How does a small helical protein hold a surface where greasy side chains lie among polar and charged ones? It must cover leucine, valine and tyrosine while offering partners to the polar groups it takes away from water. That is the problem posed by this site on a glutaredoxin-like domain (DUF836) from Pseudomonadota.

Target sequence: MLNLTLYTRLDCHLCEDMQQALMPLQTEYGFSLHIVDIDADDHLRVLYNERIPLLMAGEQEICSYVLNETMLRNFLSK

Starting binder, 70 residues: NESEDNARAFIEYILNRGTPEQYARVVDELIARGLVTPDASDEEVMEGTIEMFKAMSREEQFRFMRRVLQ

Predicted structure:
Amino acid sequence: MLNLTLYTRLDCHLCEDMQQALMPLQTEYGFSLHIVDIDADDHLRVLYNERIPLLMAGEQEICSYVLNETMLRNFLSK
Amino acid sequence: NESEDNARAFIEYILNRGTPEQYARVVDELIARGLVTPDASDEEVMEGTIEMFKAMSREEQFRFMRRVLQ
Repeated sequence: MLNLTLYTRLDCHLCEDMQQALMPLQTEYGFSLHIVDIDADDHLRVLYNERIPLLMAGEQEICSYVLNETMLRNFLSK
Repeated sequence: NESEDNARAFIEYILNRGTPEQYARVVDELIARGLVTPDASDEEVMEGTIEMFKAMSREEQFRFMRRVLQ
């Protein structure tokens, strides 16, 4: 089972939009999605402050800011 | 192609969820790069954005998206 991490921040319109866009894909593909608030960890804030929302599979970035559904589907098909 | 896929996702997001001001920022950059004219259709803007993203690194694409979206 593939584990994806979505790095988010509170009060983030783009983050809400990406989470909503991911819901039907999660239903379709069955991947695990871990939502992480970067402001809860100073290290994550330093790393990702300007890249939110950020969708990752391990260390591989899938997309930032807007969901790239084609890239995600291609990644999930591997 | 990742650059084309990013450009399409970005423009589609702006058209469906964005503001006219965000769209105008994209068009202004495309005009500055000589990729579209001020009277470009949405289709021409999409193709121009694809061409622009193909000339950018992945980090440059995301930095541009951030600048446009806020």

The binder meets the target through helices 1 and 4. Every structure and change in binding here is computed, and none has been observed experimentally. Each design is compared with the parent, the best design so far, and mutations always refer to the binder.

## Design 1: D5S

Binder D5, in helix 1, rests against target T70. Would D5S be likely to compromise the binder's hold?

Prediction: Unlikely; the hold should tighten greatly. Serine keeps the T70 contact and adds a hydrogen bond to target N68. Its small hydroxyl can donate as well as accept, which probably suits this spot better than a carboxylate. D5S joins the parent.

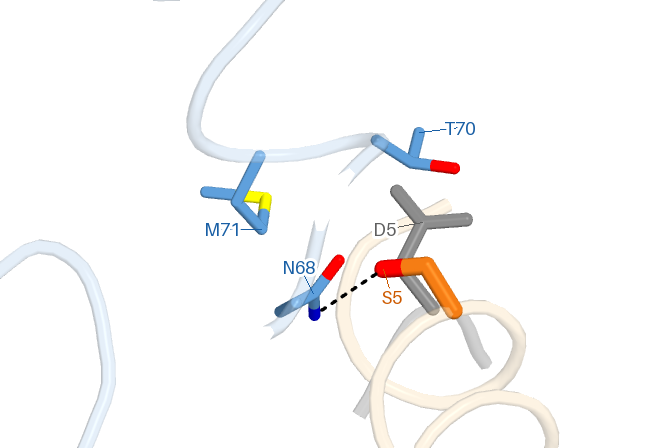
D5S near target N68, T70 and M71, with the old side chain gray, the new one orange and target residues blue. These views use one predicted model apiece and draw its polar contacts as dashes; the text follows the consensus of the predictions, so the two can differ.

## Design 2: R66N

Binder R66, in helix 4, lies against target Y65. Is R66N bad news for binding?

Prediction: Yes, binding suffers. Asparagine still touches Y65, but the shorter side chain may cover the ring less well, and it has no positive charge for the nearby target E50. R66 stays.

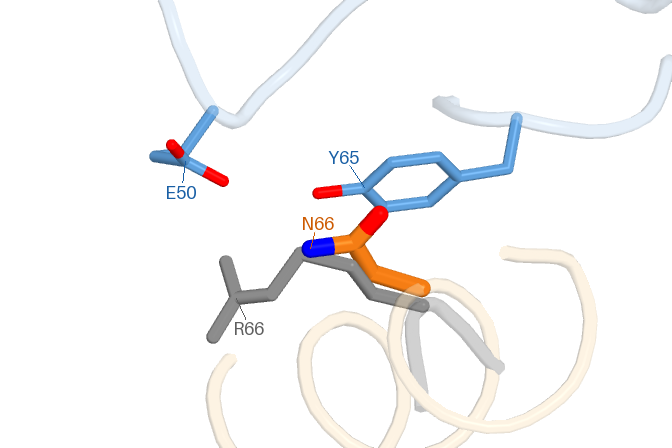
R66N beside target E50 and Y65.

## Design 3: E2Q

Binder E2, at the start of helix 1, touches target M71. Is binding gained or reduced with E2Q?

Prediction: Neither; it is about the same. Glutamine keeps the contact, suggesting that negative charge is dispensable here. Elsewhere, binder F62 gains contact with target E61 and binder M65 with target Y65, while binder R58 loses a backbone hydrogen bond. The parent keeps E2.

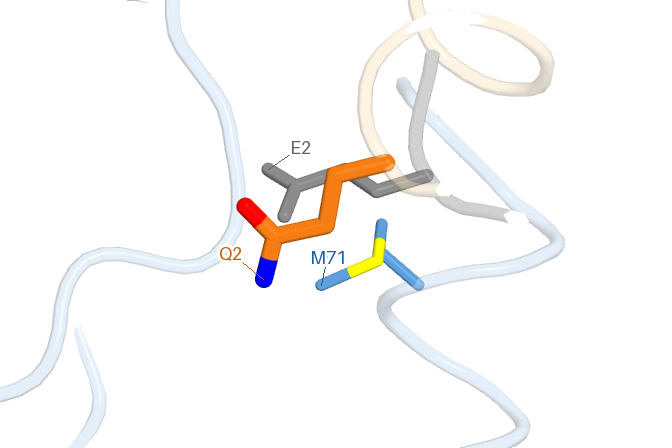
E2Q beside target M71.

## Design 4: S5A

Binder S5 hydrogen-bonds to target N68 and touches T70. Would S5A be likely to loosen the hold?

Prediction: Yes, and severely. Alanine still meets T70 but cannot bond to N68, and binder R58 also loses its bond to the backbone of target E61. Since alanine is serine without the hydroxyl, small size alone seems insufficient. S5 stays.

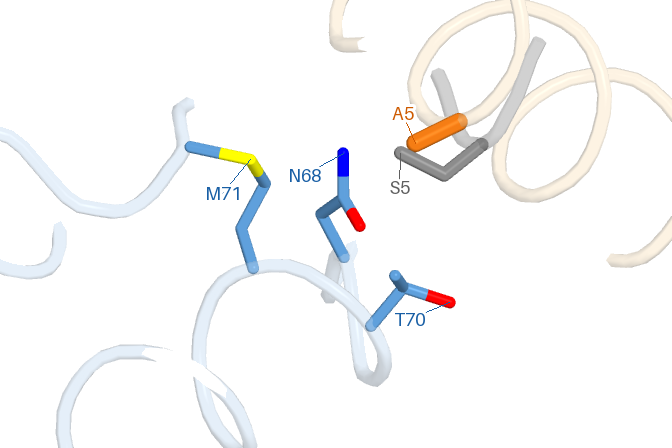
S5A near target N68, T70 and M71.

## Design 5: R17K

Binder R17, in helix 1, forms a salt bridge with target D17. Does R17K spell trouble for binding?

Prediction: No, it makes little difference. Lysine only grazes target D17 and Q20. Perhaps the retained positive charge is enough, or the bridge contributes little. R17 is kept.

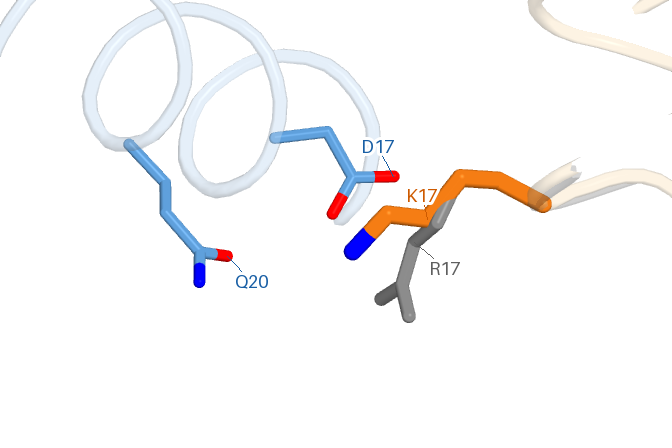
R17K near target D17 and Q20.

## Design 6: R58M

Binder R58, in helix 4, makes a salt bridge with target E61 and a hydrogen bond to its backbone. Is binding gained or reduced with R58M?

Prediction: Neither; it hardly moves. Methionine finds no lasting contact, so arginine's interactions appear expendable, perhaps because water competes well for these groups. The parent is unchanged.

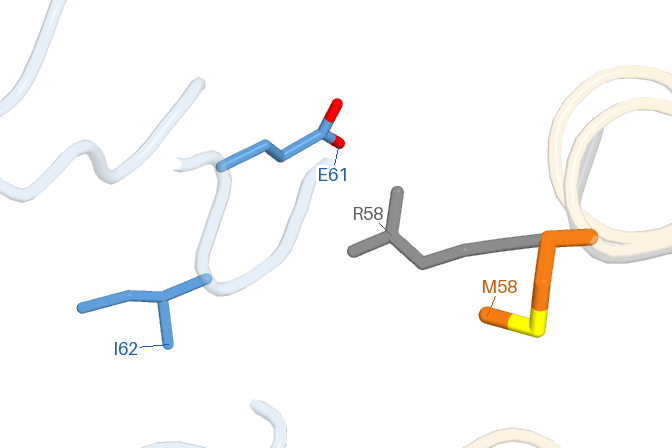
R58M near target E61 and I62.

## Design 7: K54E+Q61R

Neither binder K54, in helix 3, nor binder Q61, in helix 4, steadily touches the target. Would K54E+Q61R be likely to compromise the hold?

Prediction: Unlikely; the hold would probably tighten. The new residues also lack steady contacts, but the interface shifts. Binder F62 meets target R51, binder M65 meets target Y65, and binder R58 comes near the like charge of R51. Hydrogen bonds from binder N6 to target N68 and from R58 to the target E61 backbone disappear.

These contacts do not clearly explain the gain, and neither mutation can be credited alone. Both join the parent.

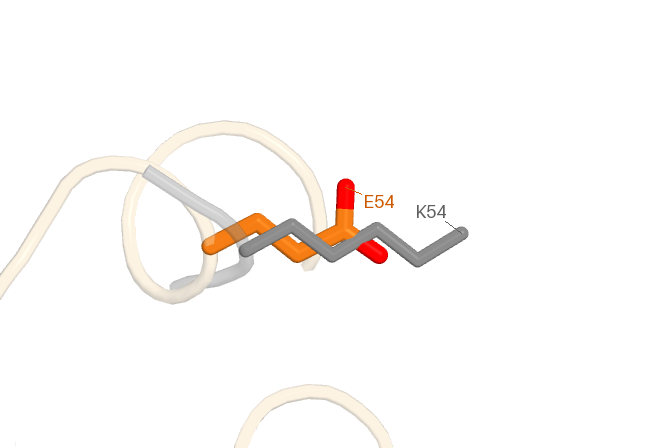
K54E, with no target residue close enough to be drawn.

## Design 8: I31V

Binder I31, in helix 2, has no stable contact with the target. Is I31V bad news for binding?

Prediction: No, the news is neutral. Valine also stays clear of the interface, and the binder seems to tolerate losing a methylene group here. I31 remains.

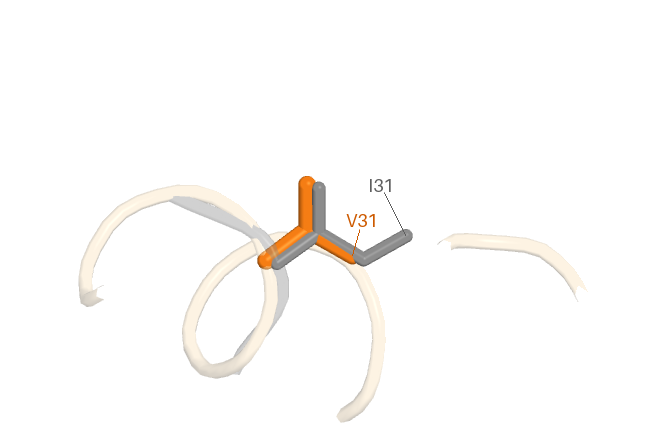
I31V, with no target residue near enough to show.

## Design 9: S5D+M65I

Binder S5 bonds to target N68 and touches T70, while binder M65, in helix 4, leans on target Y65. Is binding gained or reduced with S5D+M65I?

Prediction: Greatly reduced. The binder can no longer be placed reliably, so new contacts cannot be read. Losing the hydroxyl is a plausible cause, but this pair cannot separate that from the effect of branched isoleucine. Both mutations are dropped.

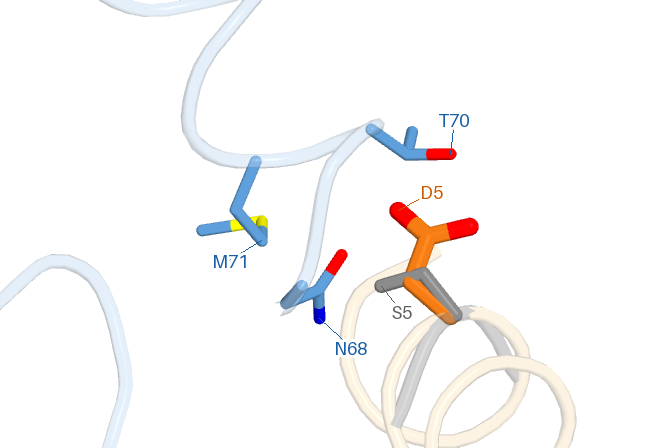
S5D, laid onto the parent's pose, near target N68, T70 and M71.

## Design 10: E2D+R58Q

Binder E2 now only brushes target N68 and M71. Binder R58 pairs with target E61 but also sits near the positive target R51. Would E2D+R58Q be likely to weaken the hold?

Prediction: Unlikely; the hold probably stays about the same. D2 rests on M71, Q58 skims E61, and binder R66 gains a hydrogen bond to the backbone of target E50. Losing an attraction and a repulsion together may balance out, though the two mutations could also mask each other. Neither is kept.

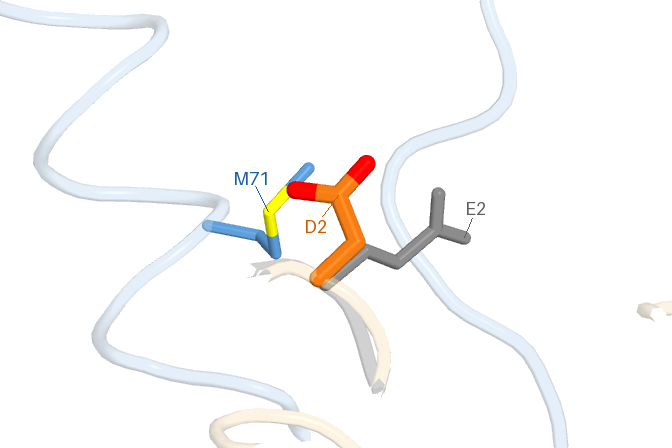
E2D beside target M71.

## Design 11: S5D

Binder S5 still contacts target T70 and hydrogen-bonds to N68. Is S5D on its own bad news for binding?

Prediction: Yes, binding suffers badly, and the binder's placement is again uncertain. This mutation is therefore enough to account for design 9, leaving the effect of M65I unknown. With both aspartate and alanine faring poorly, the serine hydroxyl looks important. S5 stays.

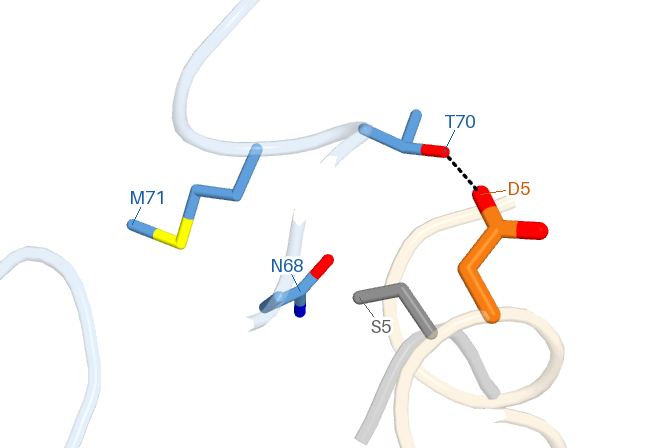
S5D near target N68, T70 and M71.

## Design 12: E2I

Binder E2 lies just within reach of target N68 and M71. Is binding gained or reduced with E2I?

Prediction: Sharply reduced. Isoleucine does settle against M71, but binder F62 loses contact with target R51. A hydrophobic partner for methionine is apparently no guarantee of improvement, and the local contacts do not explain the size of the loss. E2 stays.

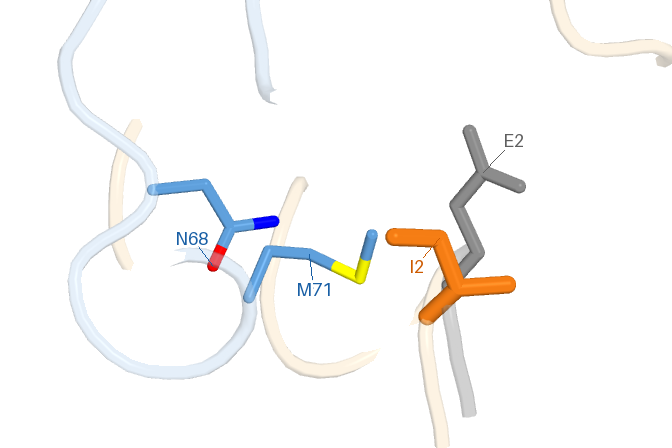
E2I near target N68 and M71.

## Design 13: E2K

The same glutamate, lightly touching target N68 and M71, can instead have its charge reversed. Would E2K be likely to compromise the hold?

Prediction: Yes, very much so. Lysine touches M71, while binder F62 parts from target R51 and binder R66 from target E50. Acidic or neutral polar residues may suit this position better, partly because positive charge is unfavorable at a helix's N-terminus. That would not explain isoleucine, however. The parent keeps E2.

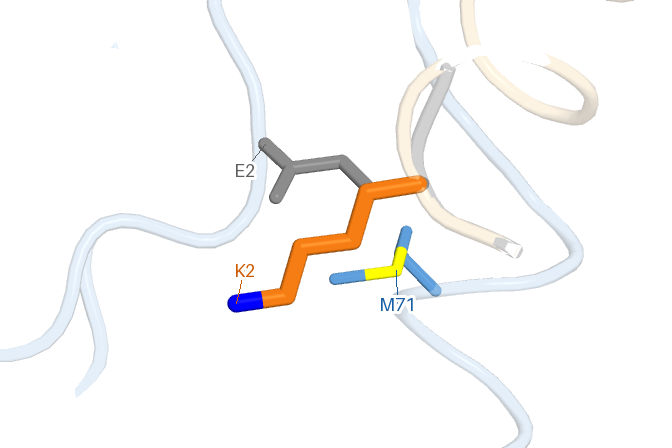
E2K beside target M71.

## Design 14: N6T

Binder N6, in helix 1, makes only glancing contact with target N68. Does N6T spell trouble for binding?

Prediction: No, good news: binding rises. Threonine hydrogen-bonds to N68, as the neighboring S5 does. A hydroxyl held close to the backbone probably meets this asparagine more readily than the longer amide did. N6T joins the parent.

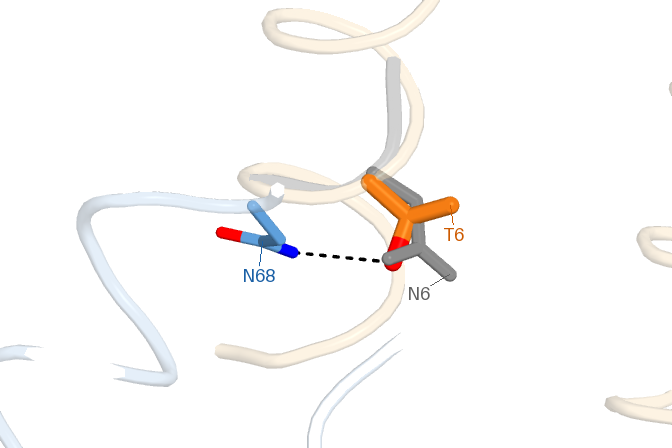
N6T beside target N68.

## Design 15: R58E+L69A

Binder R58 bridges to target E61 and lies near R51. Binder L69, at the end of helix 4, contacts target L14. Is binding gained or reduced with R58E+L69A?

Prediction: Heavily reduced, with no dependable placement of the binder. Glutamate could repel E61, and alanine could leave L14 uncovered. Neutral replacements at 58 were tolerated, but they say little about charge reversal, so either mutation or both may be responsible. Neither is kept.

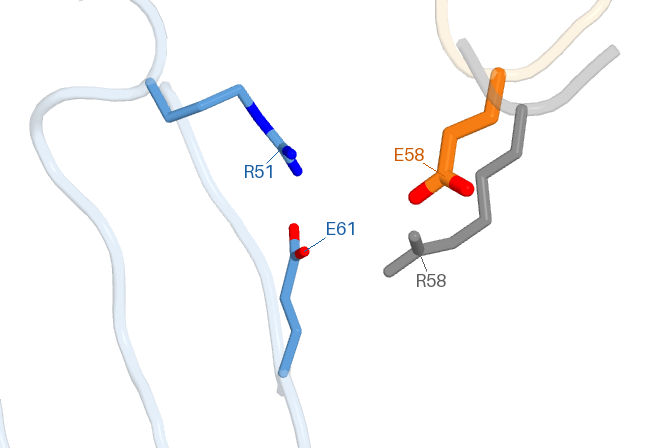
R58E near target R51 and E61.

## Design 16: F62L

Binder F62, in helix 4, sits against target R51 and Y65. Would F62L be likely to loosen the hold?

Prediction: Unlikely; the hold should tighten. Leucine gives up R51 but keeps Y65. A smaller aliphatic side chain may fit against the tyrosine more comfortably, so touching more of the target need not be better. F62L joins the parent.

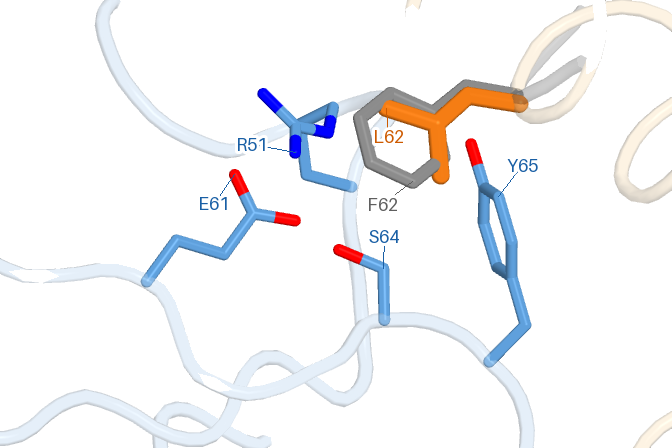
F62L near target R51, E61, S64 and Y65.

## Design 17: M65Y

Binder M65 rests on the ring of target Y65. Is M65Y bad news for binding?

Prediction: Yes, binding suffers greatly. The new tyrosine still touches target Y65, so no lost contact explains the result. Its bulky, rigid ring may fit less well than flexible methionine. M65 stays.

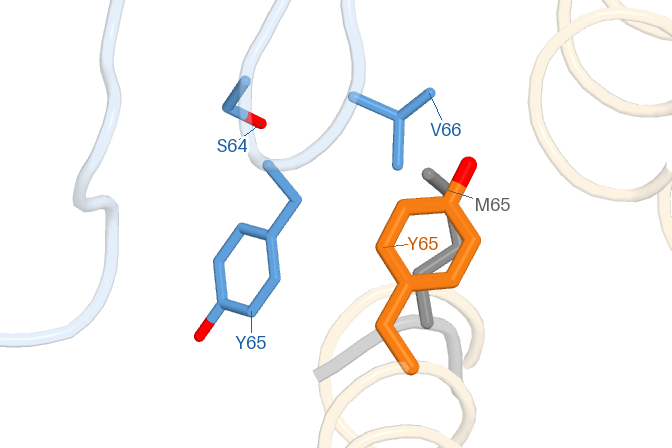
M65Y near target S64, Y65 and V66.

## What the target wants

The best design overall is design 16, which carries D5S+N6T+K54E+Q61R+F62L. It is predicted to bind far better than the starting binder, with a confidently modelled interface.

Final sequence: NESESTARAFIEYILNRGTPEQYARVVDELIARGLVTPDASDEEVMEGTIEMFEAMSREERLRFMRRVLQ

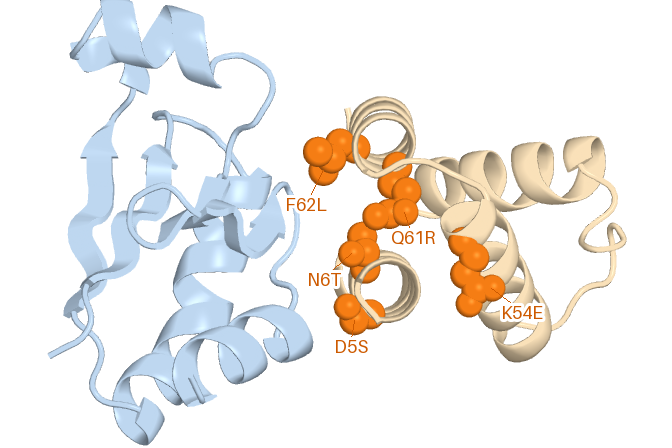
The final complex, with the target pale blue, the binder pale orange and the side chains that differ from the start as orange spheres.

The predictions favor small hydroxyl side chains facing target N68: serine at binder position 5 and threonine at 6. Against target Y65, they favor flexible, nonaromatic partners: leucine at 62, methionine at 65 and a long arginine at 66, which also reaches target E50.

Binder Y13 covers target L14 and V66 and hydrogen-bonds to target D17, while binder A9 meets target N68 and binder L69 meets target L14. These contacts persist, but none is tested in isolation. The salt bridges from binder positions 17 and 58 appear negotiable, and K54E+Q61R is favored as a pair for reasons that remain unclear.

At binder position 2, beside target M71, the predictions accept glutamate, glutamine and probably aspartate, but disfavor isoleucine and lysine. They also argue against alanine or aspartate at 5, tyrosine at 65, asparagine at 66, and the combination R58E+L69A.